# Reading a minibinder's interface with a MarR family regulator

The target is a MarR family transcriptional regulator from Pseudomonadota, possibly a single domain of it: MKPPQKGFLLITLNQSPSLWDFELIQRAMVEYELQGHYWINHFSIALDELASAGLINRIGYRLDDGEAIAKDRLLFEFALSDFGRQRMLDTGLLDGVTTND

The starting design is an 81-residue helical minibinder: MSKKELEKLMKRRDKHANKFAKRVKKLGDVIERLAKLADSEEQAEKIKRRGYNALFKAVVYGGLNITEDDLKEIYEEVMAE

Backbone model:
């Protein structure tokens, strides 16, 4: 079964030291076979909600030069927080997910 | 980009997320208050762990559809063990 959309974002972020929001959004849109500005904004909001809940941290920012999503859009780099990782472990969100490199 | 311009963009971006954050904080505060009512540190830790796991599931699966009464139920379950 596919994880819930916020679960996918958390699992994806767990597999890297950090990822930019546009990287997470692109991977989510591929995973769920979604396209368009509605879904870009949907996943961007989901990331902001995860950050506001303390599950992920904004560790970097920059203005988009037009190459990622849209010129002058504020972009964030995210990393999974220790609190978020512990919640994922405790609730079984990582059960059955391989972390082999 | 100037510091003031960055602060303005961050404030605008965070407007919606701040409302979500307030709701999460209120529920976290309830969990912490309930844990202080426990009879032992072991019970307090169970209340925190189960409470924060329930809050996590609500955030991830359901758009924060958890209530203070749900957290009180967790407290009562731990205290009955």
């Amino acid at each position: 079964m596919k994880p819930p959309q916020k679960g996918f974002l958390l699992i994806t972020l767990n597999q890297s030291p950090s990822l930019w929001d546009f990287e997470l959004i692109q991977r989510a849109m591929v995973e769920y076979e979604l396209q368009g500005h509605y879904w870009i904004n949907h996943f961007s909001i989901a990331l902001d909600e995860l950050a506001s809940a303390g599950l992920i941290n904004r560790i970097g920012y920059r203005l988009d030069d037009g190459e990622a999503i849209a010129k002058d859009r504020l972009l964030f780099e995210f990393a999974l927080s220790d609190f978020g990782r512990q919640r994922m472990l405790d609730t079984g969100l990582l059960d059955g997910v391989t972390t082999n490199d | 980009m100037s510091k003031k311009e960055l602060e303005k963009l961050m404030k605008r971006r965070d407007k919606h997320a701040n409302k979500f954050a307030k709701r999460v904080k209120k529920l976290g505060d309830v969990i912490e208050r309930l844990a202080k009512l426990a009879d032992s540190e072991e019970q307090a830790e169970k209340i925190k762990r189960r409470g924060y796991n329930a809050l996590f599931k609500a955030v991830v699966y359901g758009g924060l559809n958890i209530t203070e009464d749900d957290l009180k139920e967790i407290y009562e379950e731990v205290m009955a063990e």

The site has two parts. The binder's first helix runs past the target's acidic Asp21, Asp48 and Glu49 and reaches strands bearing Tyr61, Leu74 and Phe76. Its second helix covers a largely hydrophobic patch formed by target Leu10, Leu55, Arg87, Met88, Thr91 and Leu93, with Lys6 nearby.

The structures here are modeled, so every effect on binding is a prediction rather than a measurement. Each mutant is made from the best design so far and compared with it.

## 1. What do L9V and V60D do together?

Binder Leu9, on the first helix, grazes target Leu63 and Leu74, while Val60, on the second, rests against target Lys6. Predicted binding is much weaker, and the starting design stays. No reliable bound arrangement emerges, though a charge beside the hydrophobic patch is a plausible cost.

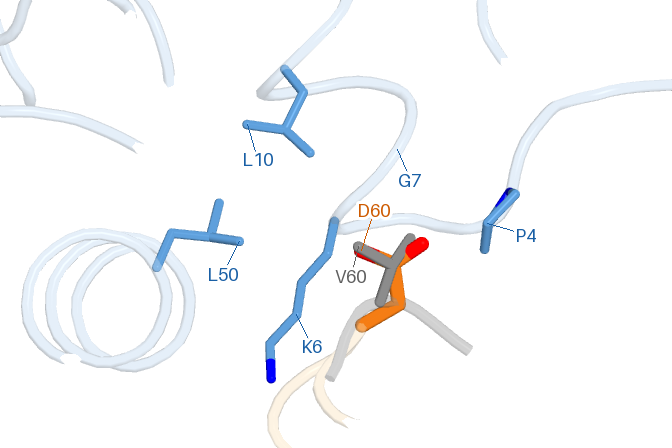
V60D laid onto the earlier pose, with the old side chain gray, the new one orange, and target residues including Lys6, Leu10 and Leu50 blue. Throughout, dashed lines are the polar contacts of just the one model drawn; the description keeps to bonds found in a majority of the models.

## 2. How does the binder respond to R13M, F20K and V60W?

On the first helix, Arg13 forms salt bridges with target Asp21 and Asp48 and hydrogen bonds with Ser44 and the Leu74 backbone. Binder Phe20 lies against target Glu49, and Val60 against target Lys6. Computed binding goes down sharply, and the mutant is dropped. It cannot be placed with confidence. Methionine could not maintain arginine's polar network, but the other substitutions may also contribute.

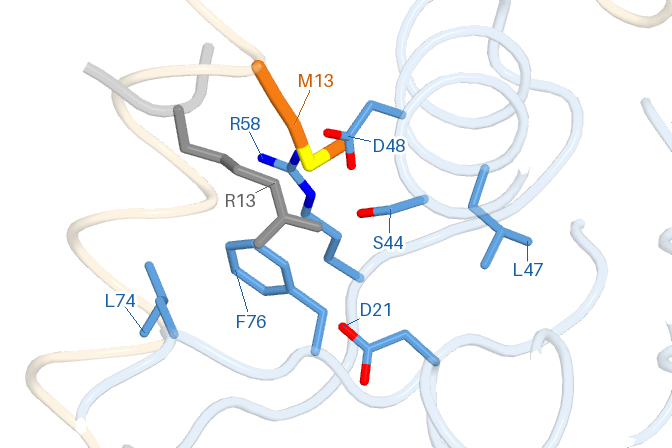
R13M laid onto the earlier pose, near target Asp21, Ser44, Asp48 and Phe76.

## 3. What happens with N53G?

Asn53, on the second helix, hydrogen bonds to target Arg87 and touches Thr91. Removing its side chain is predicted to weaken binding, so asparagine stays. Glycine only brushes Thr91, and binder Arg13 also loses its salt bridge to target Asp21. The missing bonds probably matter, as may glycine's low helix propensity.

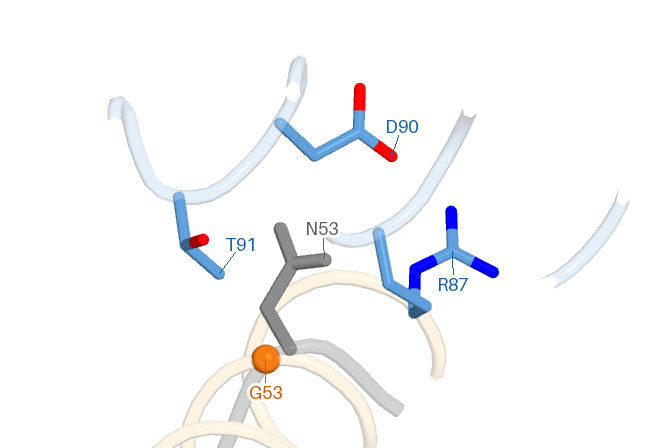
N53G beside target Arg87, Asp90 and Thr91.

## 4. What comes of combining L9V, N53W and F56S?

Binder Leu9 skims the target's strands, Asn53 bonds to target Arg87, and Phe56 reaches from the second helix across the hydrophobic patch. The combination is predicted to destabilize the complex greatly and is set aside. There is no dependable pose to inspect, but serine would likely leave the patch uncovered, and tryptophan may crowd its edge.

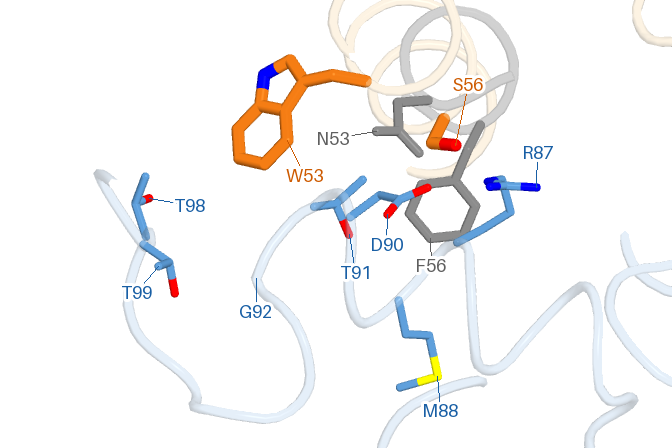
F56S and N53W near target Arg87, Met88, Asp90 and Thr91.

## 5. What is the effect of F20T?

This substitution replaces the binder ring lying against target Glu49 with a small polar side chain. Predicted binding is about the same, and Phe20 is retained. Threonine still touches Glu49, while binder His16 gains contact with target Ile45, and Ala17 with target Glu49. An aromatic ring seems dispensable here.

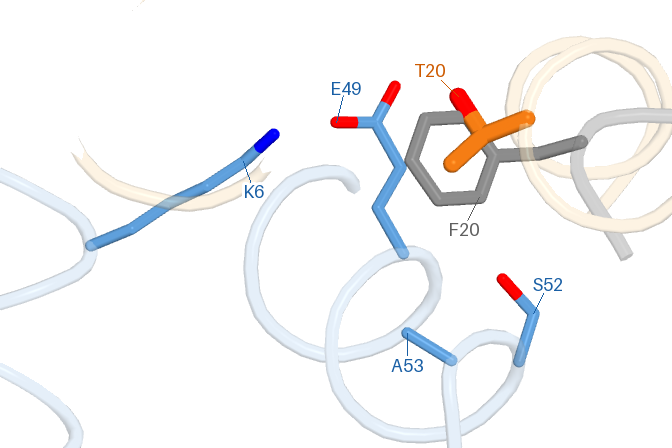
F20T near target Glu49, Ser52 and Ala53.

## 6. How do N53T and F56V fare?

Both residues meet target Arg87 and Thr91, with Phe56 also spanning the rest of the patch. Computed binding goes down, and neither substitution is kept. Thr53 touches target Asp90 but lacks the Arg87 hydrogen bond. Val56 no longer reaches target Leu10, Met88 or Leu93, although binder Val60 picks up the last. Either loss could explain the decline.

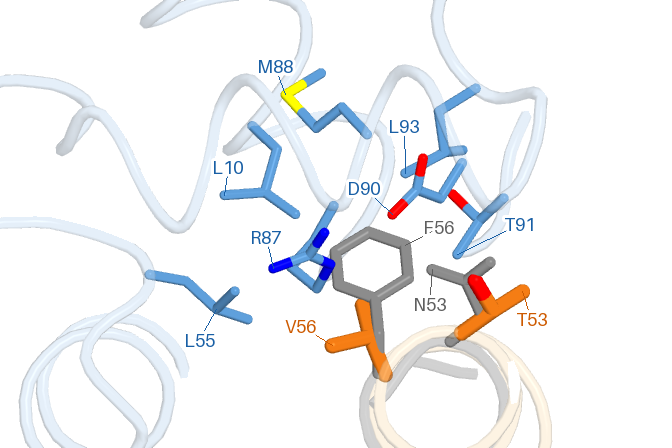
F56V and N53T among target Leu10, Leu55, Arg87, Asp90 and Thr91.

## 7. What follows from R49Y, F56I and V59F?

Along the second helix, Arg49 lightly touches target Asp90, Phe56 covers the patch, and the Val59 backbone hydrogen bonds to target Lys6. Predicted binding is far weaker, leaving the best design so far unchanged. With no trustworthy pose, one can only suspect that shrinking position 56 while enlarging 59 spoils the helix's fit.

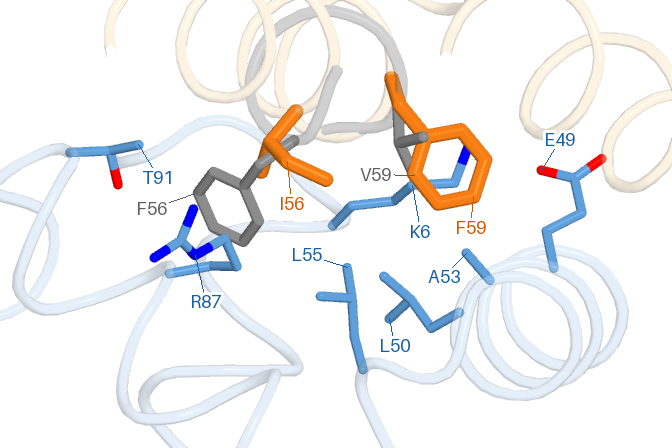
F56I and V59F near target Lys6, Ala53, Leu55 and Arg87.

## 8. What does M10F change?

Met10, on the first helix, sits against target Leu74 and Phe76. Phenylalanine here is predicted to stabilize the complex, and this mutant becomes the best design so far. The ring keeps both contacts and adds target Tyr61. A broad, rigid side chain probably suits this aromatic surface better than flexible methionine.

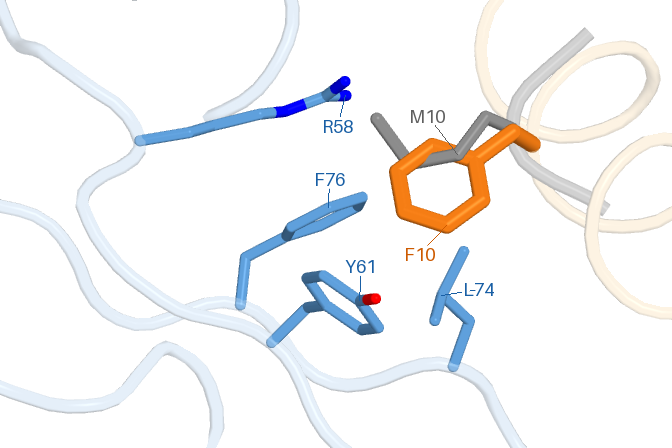
M10F beside target Tyr61, Leu74 and Phe76.

## 9. Where do F10V, F56T and V59E lead?

Binder Phe10 and Phe56 cover the hydrophobic surfaces in the two parts of the site, and Val59 bonds through its backbone to target Lys6. Computed binding falls steeply, and the mutant is discarded. No convincing complex is modeled. Shrinking both aromatic residues likely removes much of the packing, though the new charge may also hurt.

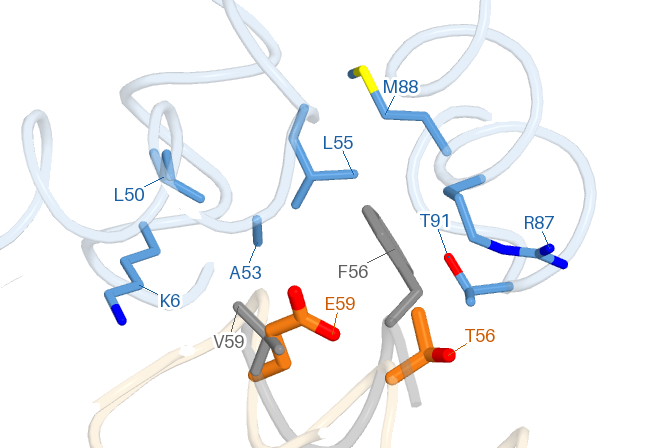
F56T and V59E near target Lys6, Leu55, Arg87 and Met88.

## 10. What happens with R13L and Y52W?

Arg13 bridges target Asp21 and Asp48, while Tyr52, on the second helix, leans on target Phe83. The pair is predicted to weaken binding greatly and is not kept. Trp52 still meets Phe83, but Leu13 retains only target Phe76, and binder Asp14 loses its salt bridge to target Arg58. The lost polar network is the likelier cause, although neither substitution is tested alone.

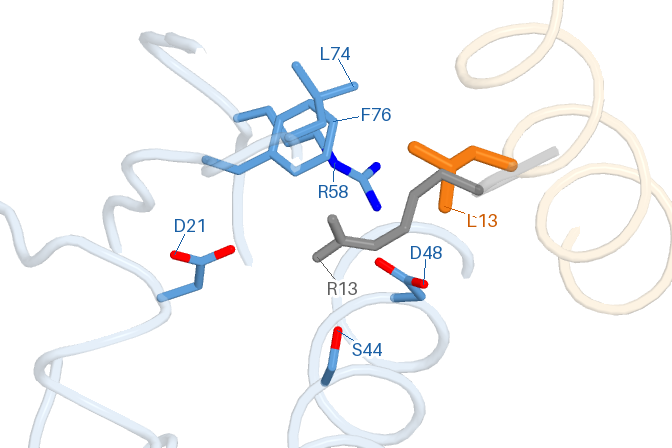
R13L among target Asp21, Ser44, Asp48, Arg58 and Phe76.

## 11. How does the interface respond to F56L and V60M?

Phe56 fills the hydrophobic patch, and Val60, a helical turn away, touches target Lys6. Predicted binding is weaker, so both original residues stay. Leu56 contacts only target Arg87, while Met60 extends to target Leu10, Arg87, Met88 and Leu93 and makes a backbone hydrogen bond with Gly7. Methionine seems to compensate only partly for the ring, and binder His16 and Val24 also lose contacts.

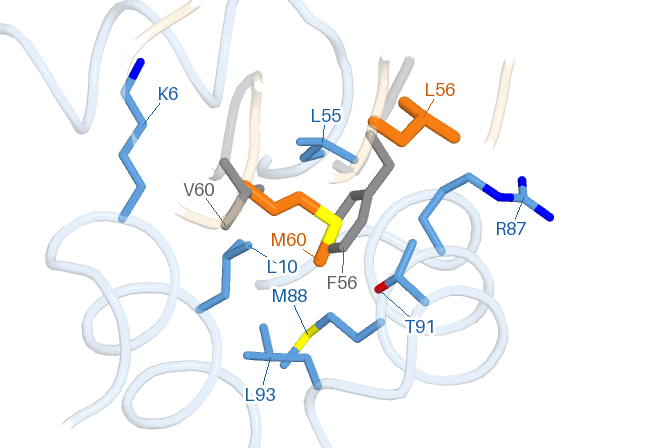
V60M and F56L near target Leu10, Arg87, Met88 and Leu93.

## 12. What do E5D and G28A do?

Neither Glu5 nor Gly28, both on the first helix, has a lasting contact with the target. Computed binding goes up, and both substitutions join the best design so far. The new residues make no steady contact either, though binder Val59 now meets target Ala53. The contacts explain little; alanine may steady the helix, but its effect is not isolated.

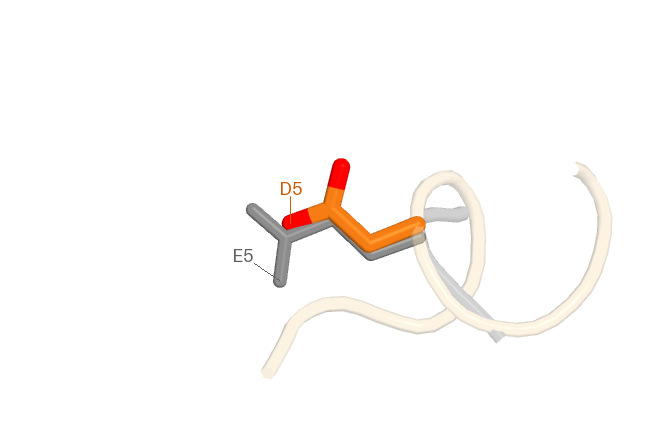
E5D, with no target residue close enough to be drawn.

## 13. What is the result of A17R and V59A?

Ala17, on the first helix, lies against target Asp48, and Val59 contacts target Ala53 and Lys6. The mutant is predicted to destabilize the complex severely and is dropped. Arg17 gains a salt bridge to Asp48 and touches target Ile45, but Ala59 loses Ala53, and binder His16 loses a hydrogen bond to target Glu49. Crowding at 17 or poorer packing at 59 may outweigh the new charge pair.

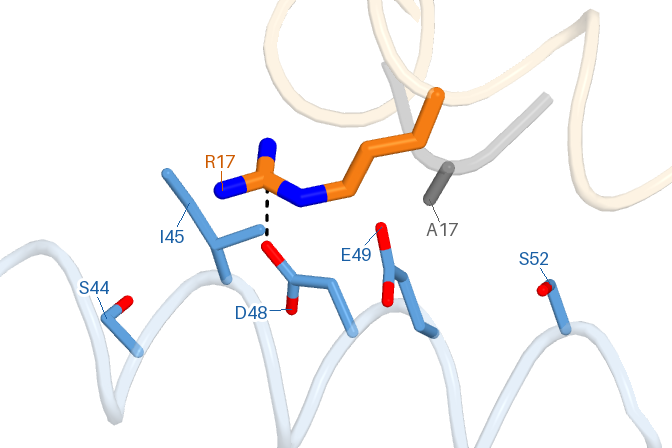
A17R near target Ile45, Asp48 and Glu49.

## 14. How do K57Q and V60E affect the complex?

On the second helix, Lys57 touches target Thr91, and Val60 touches target Lys6. Predicted binding is much weaker, and neither substitution is carried forward. The pose is too uncertain to read. As in the mutant containing V60D, an acid may be costly beside the hydrophobic patch despite the nearby lysine, though neither acid is tested alone.

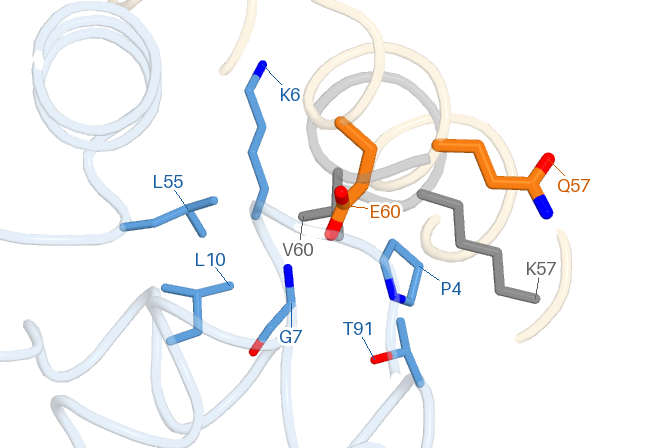
V60E and K57Q near target Lys6, Leu10, Leu55 and Thr91.

## 15. What does E73K do?

Glu73 sits on the binder's third helix, without a steady target contact. Reversing its charge leaves computed binding essentially unchanged, and the mutant is not adopted. Lysine finds no partner on the target either, which probably explains the indifference.

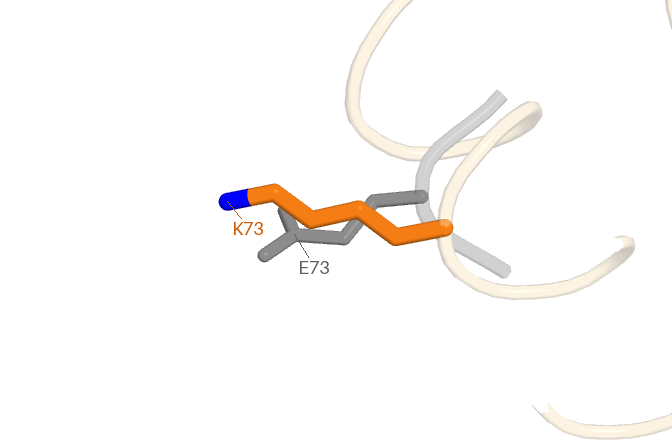
E73K, with no target residue near enough to show.

## 16. How does N53Y fare?

Here a large ring replaces the asparagine that bonds to target Arg87 and touches Thr91. Computed binding goes down sharply, so Asn53 remains. Tyrosine keeps the Thr91 contact but loses the hydrogen bond. Binder Tyr52 also parts from target Phe83, and Val59 from target Ala53, suggesting that the added bulk displaces the second helix.

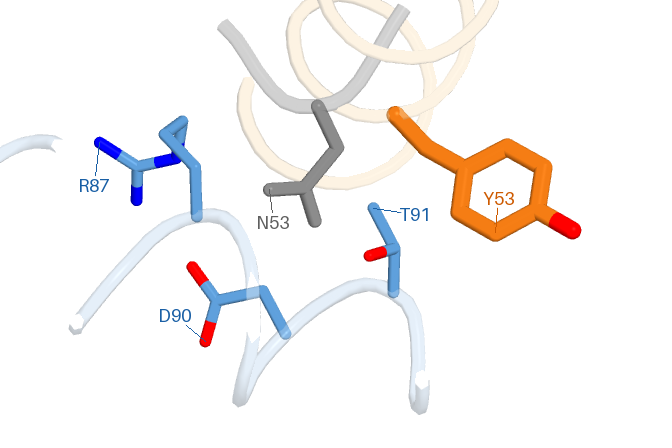
N53Y beside target Arg87, Asp90 and Thr91.

## 17. What comes of pairing N53H with Y61L?

Asn53 bonds to target Arg87, while the binder's Tyr61, farther along the second helix, rests on target Pro4. Predicted binding is far weaker, and the pair is set aside. Leu61 still reaches Pro4, but His53 touches only target Thr91. Binder Tyr52 again leaves target Phe83, and Val59 loses its bond to target Lys6. The resemblance to N53Y points toward position 53 without clearing Y61L.

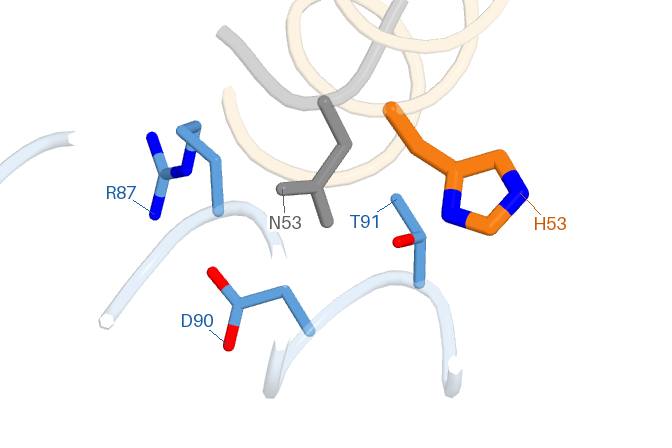
N53H beside target Arg87, Asp90 and Thr91.

## 18. What happens with F20Y, E73K and I74V?

Phe20 lies against target Glu49, while Glu73 and Ile74, on the third helix, have no steady target contact. Together the substitutions are predicted to strengthen binding, and all are kept. Tyr20 touches target Ser52 as well as Glu49, while Lys73 and Val74 stay out of the interface. Tyrosine's hydroxyl may suit these polar neighbors, and E73K alone changes little, but I74V could contribute.

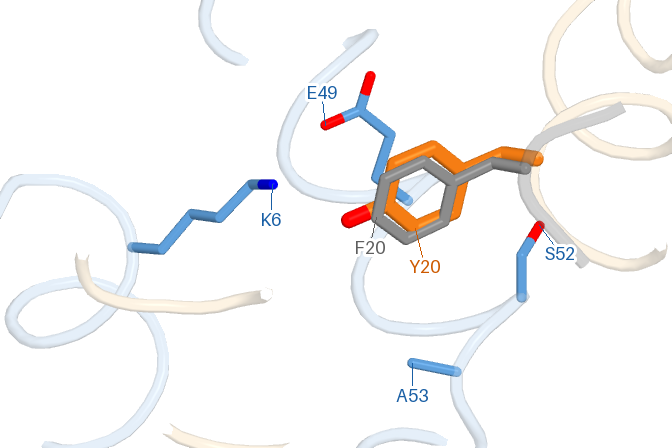
F20Y near target Glu49, Ser52 and Ala53.

## The best design overall

Mutant 18 carries E5D, M10F, F20Y, G28A, E73K and I74V. Its interface is modeled with confidence, and its predicted binding is far stronger than the starting design's.

Its sequence is: MSKKDLEKLFKRRDKHANKYAKRVKKLADVIERLAKLADSEEQAEKIKRRGYNALFKAVVYGGLNITEDDLKKVYEEVMAE

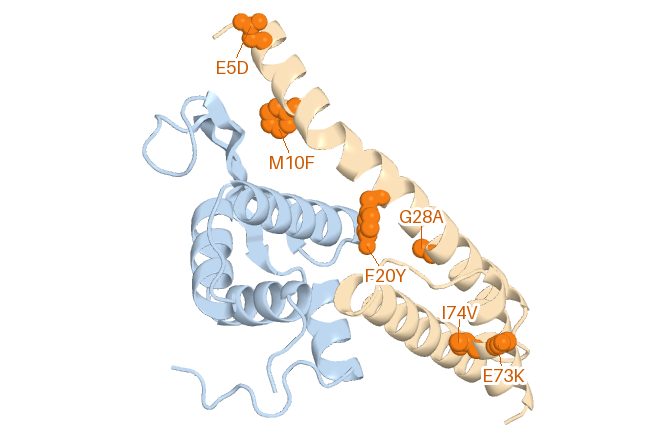
The whole final complex, with the target pale blue, the binder pale orange and side chains that differ from the start as orange spheres.

## What this target wants from a binder

On the binder's first helix, the predictions favor phenylalanine at 10 against target Tyr61, Leu74 and Phe76, and arginine at 13 to engage target Asp21, Ser44 and Asp48. Position 20 is more permissive: threonine is tolerated, and tyrosine appears in the best design.

On the second helix, they favor phenylalanine at 56 across the hydrophobic patch and asparagine at 53, the only residue tried there that is seen to hydrogen bond to target Arg87. The best design also keeps compact, nonpolar side chains at Ala17, Val59 and Val60.

The clearest things to avoid are glycine and tyrosine at 53. Combined substitutions also argue, less directly, against smaller residues at 56, nonpolar ones at 13, arginine at 17 and acids at 59 or 60. Even where an opposite charge lies close by on the target, the predictions favor preserving the snug fit of both helices.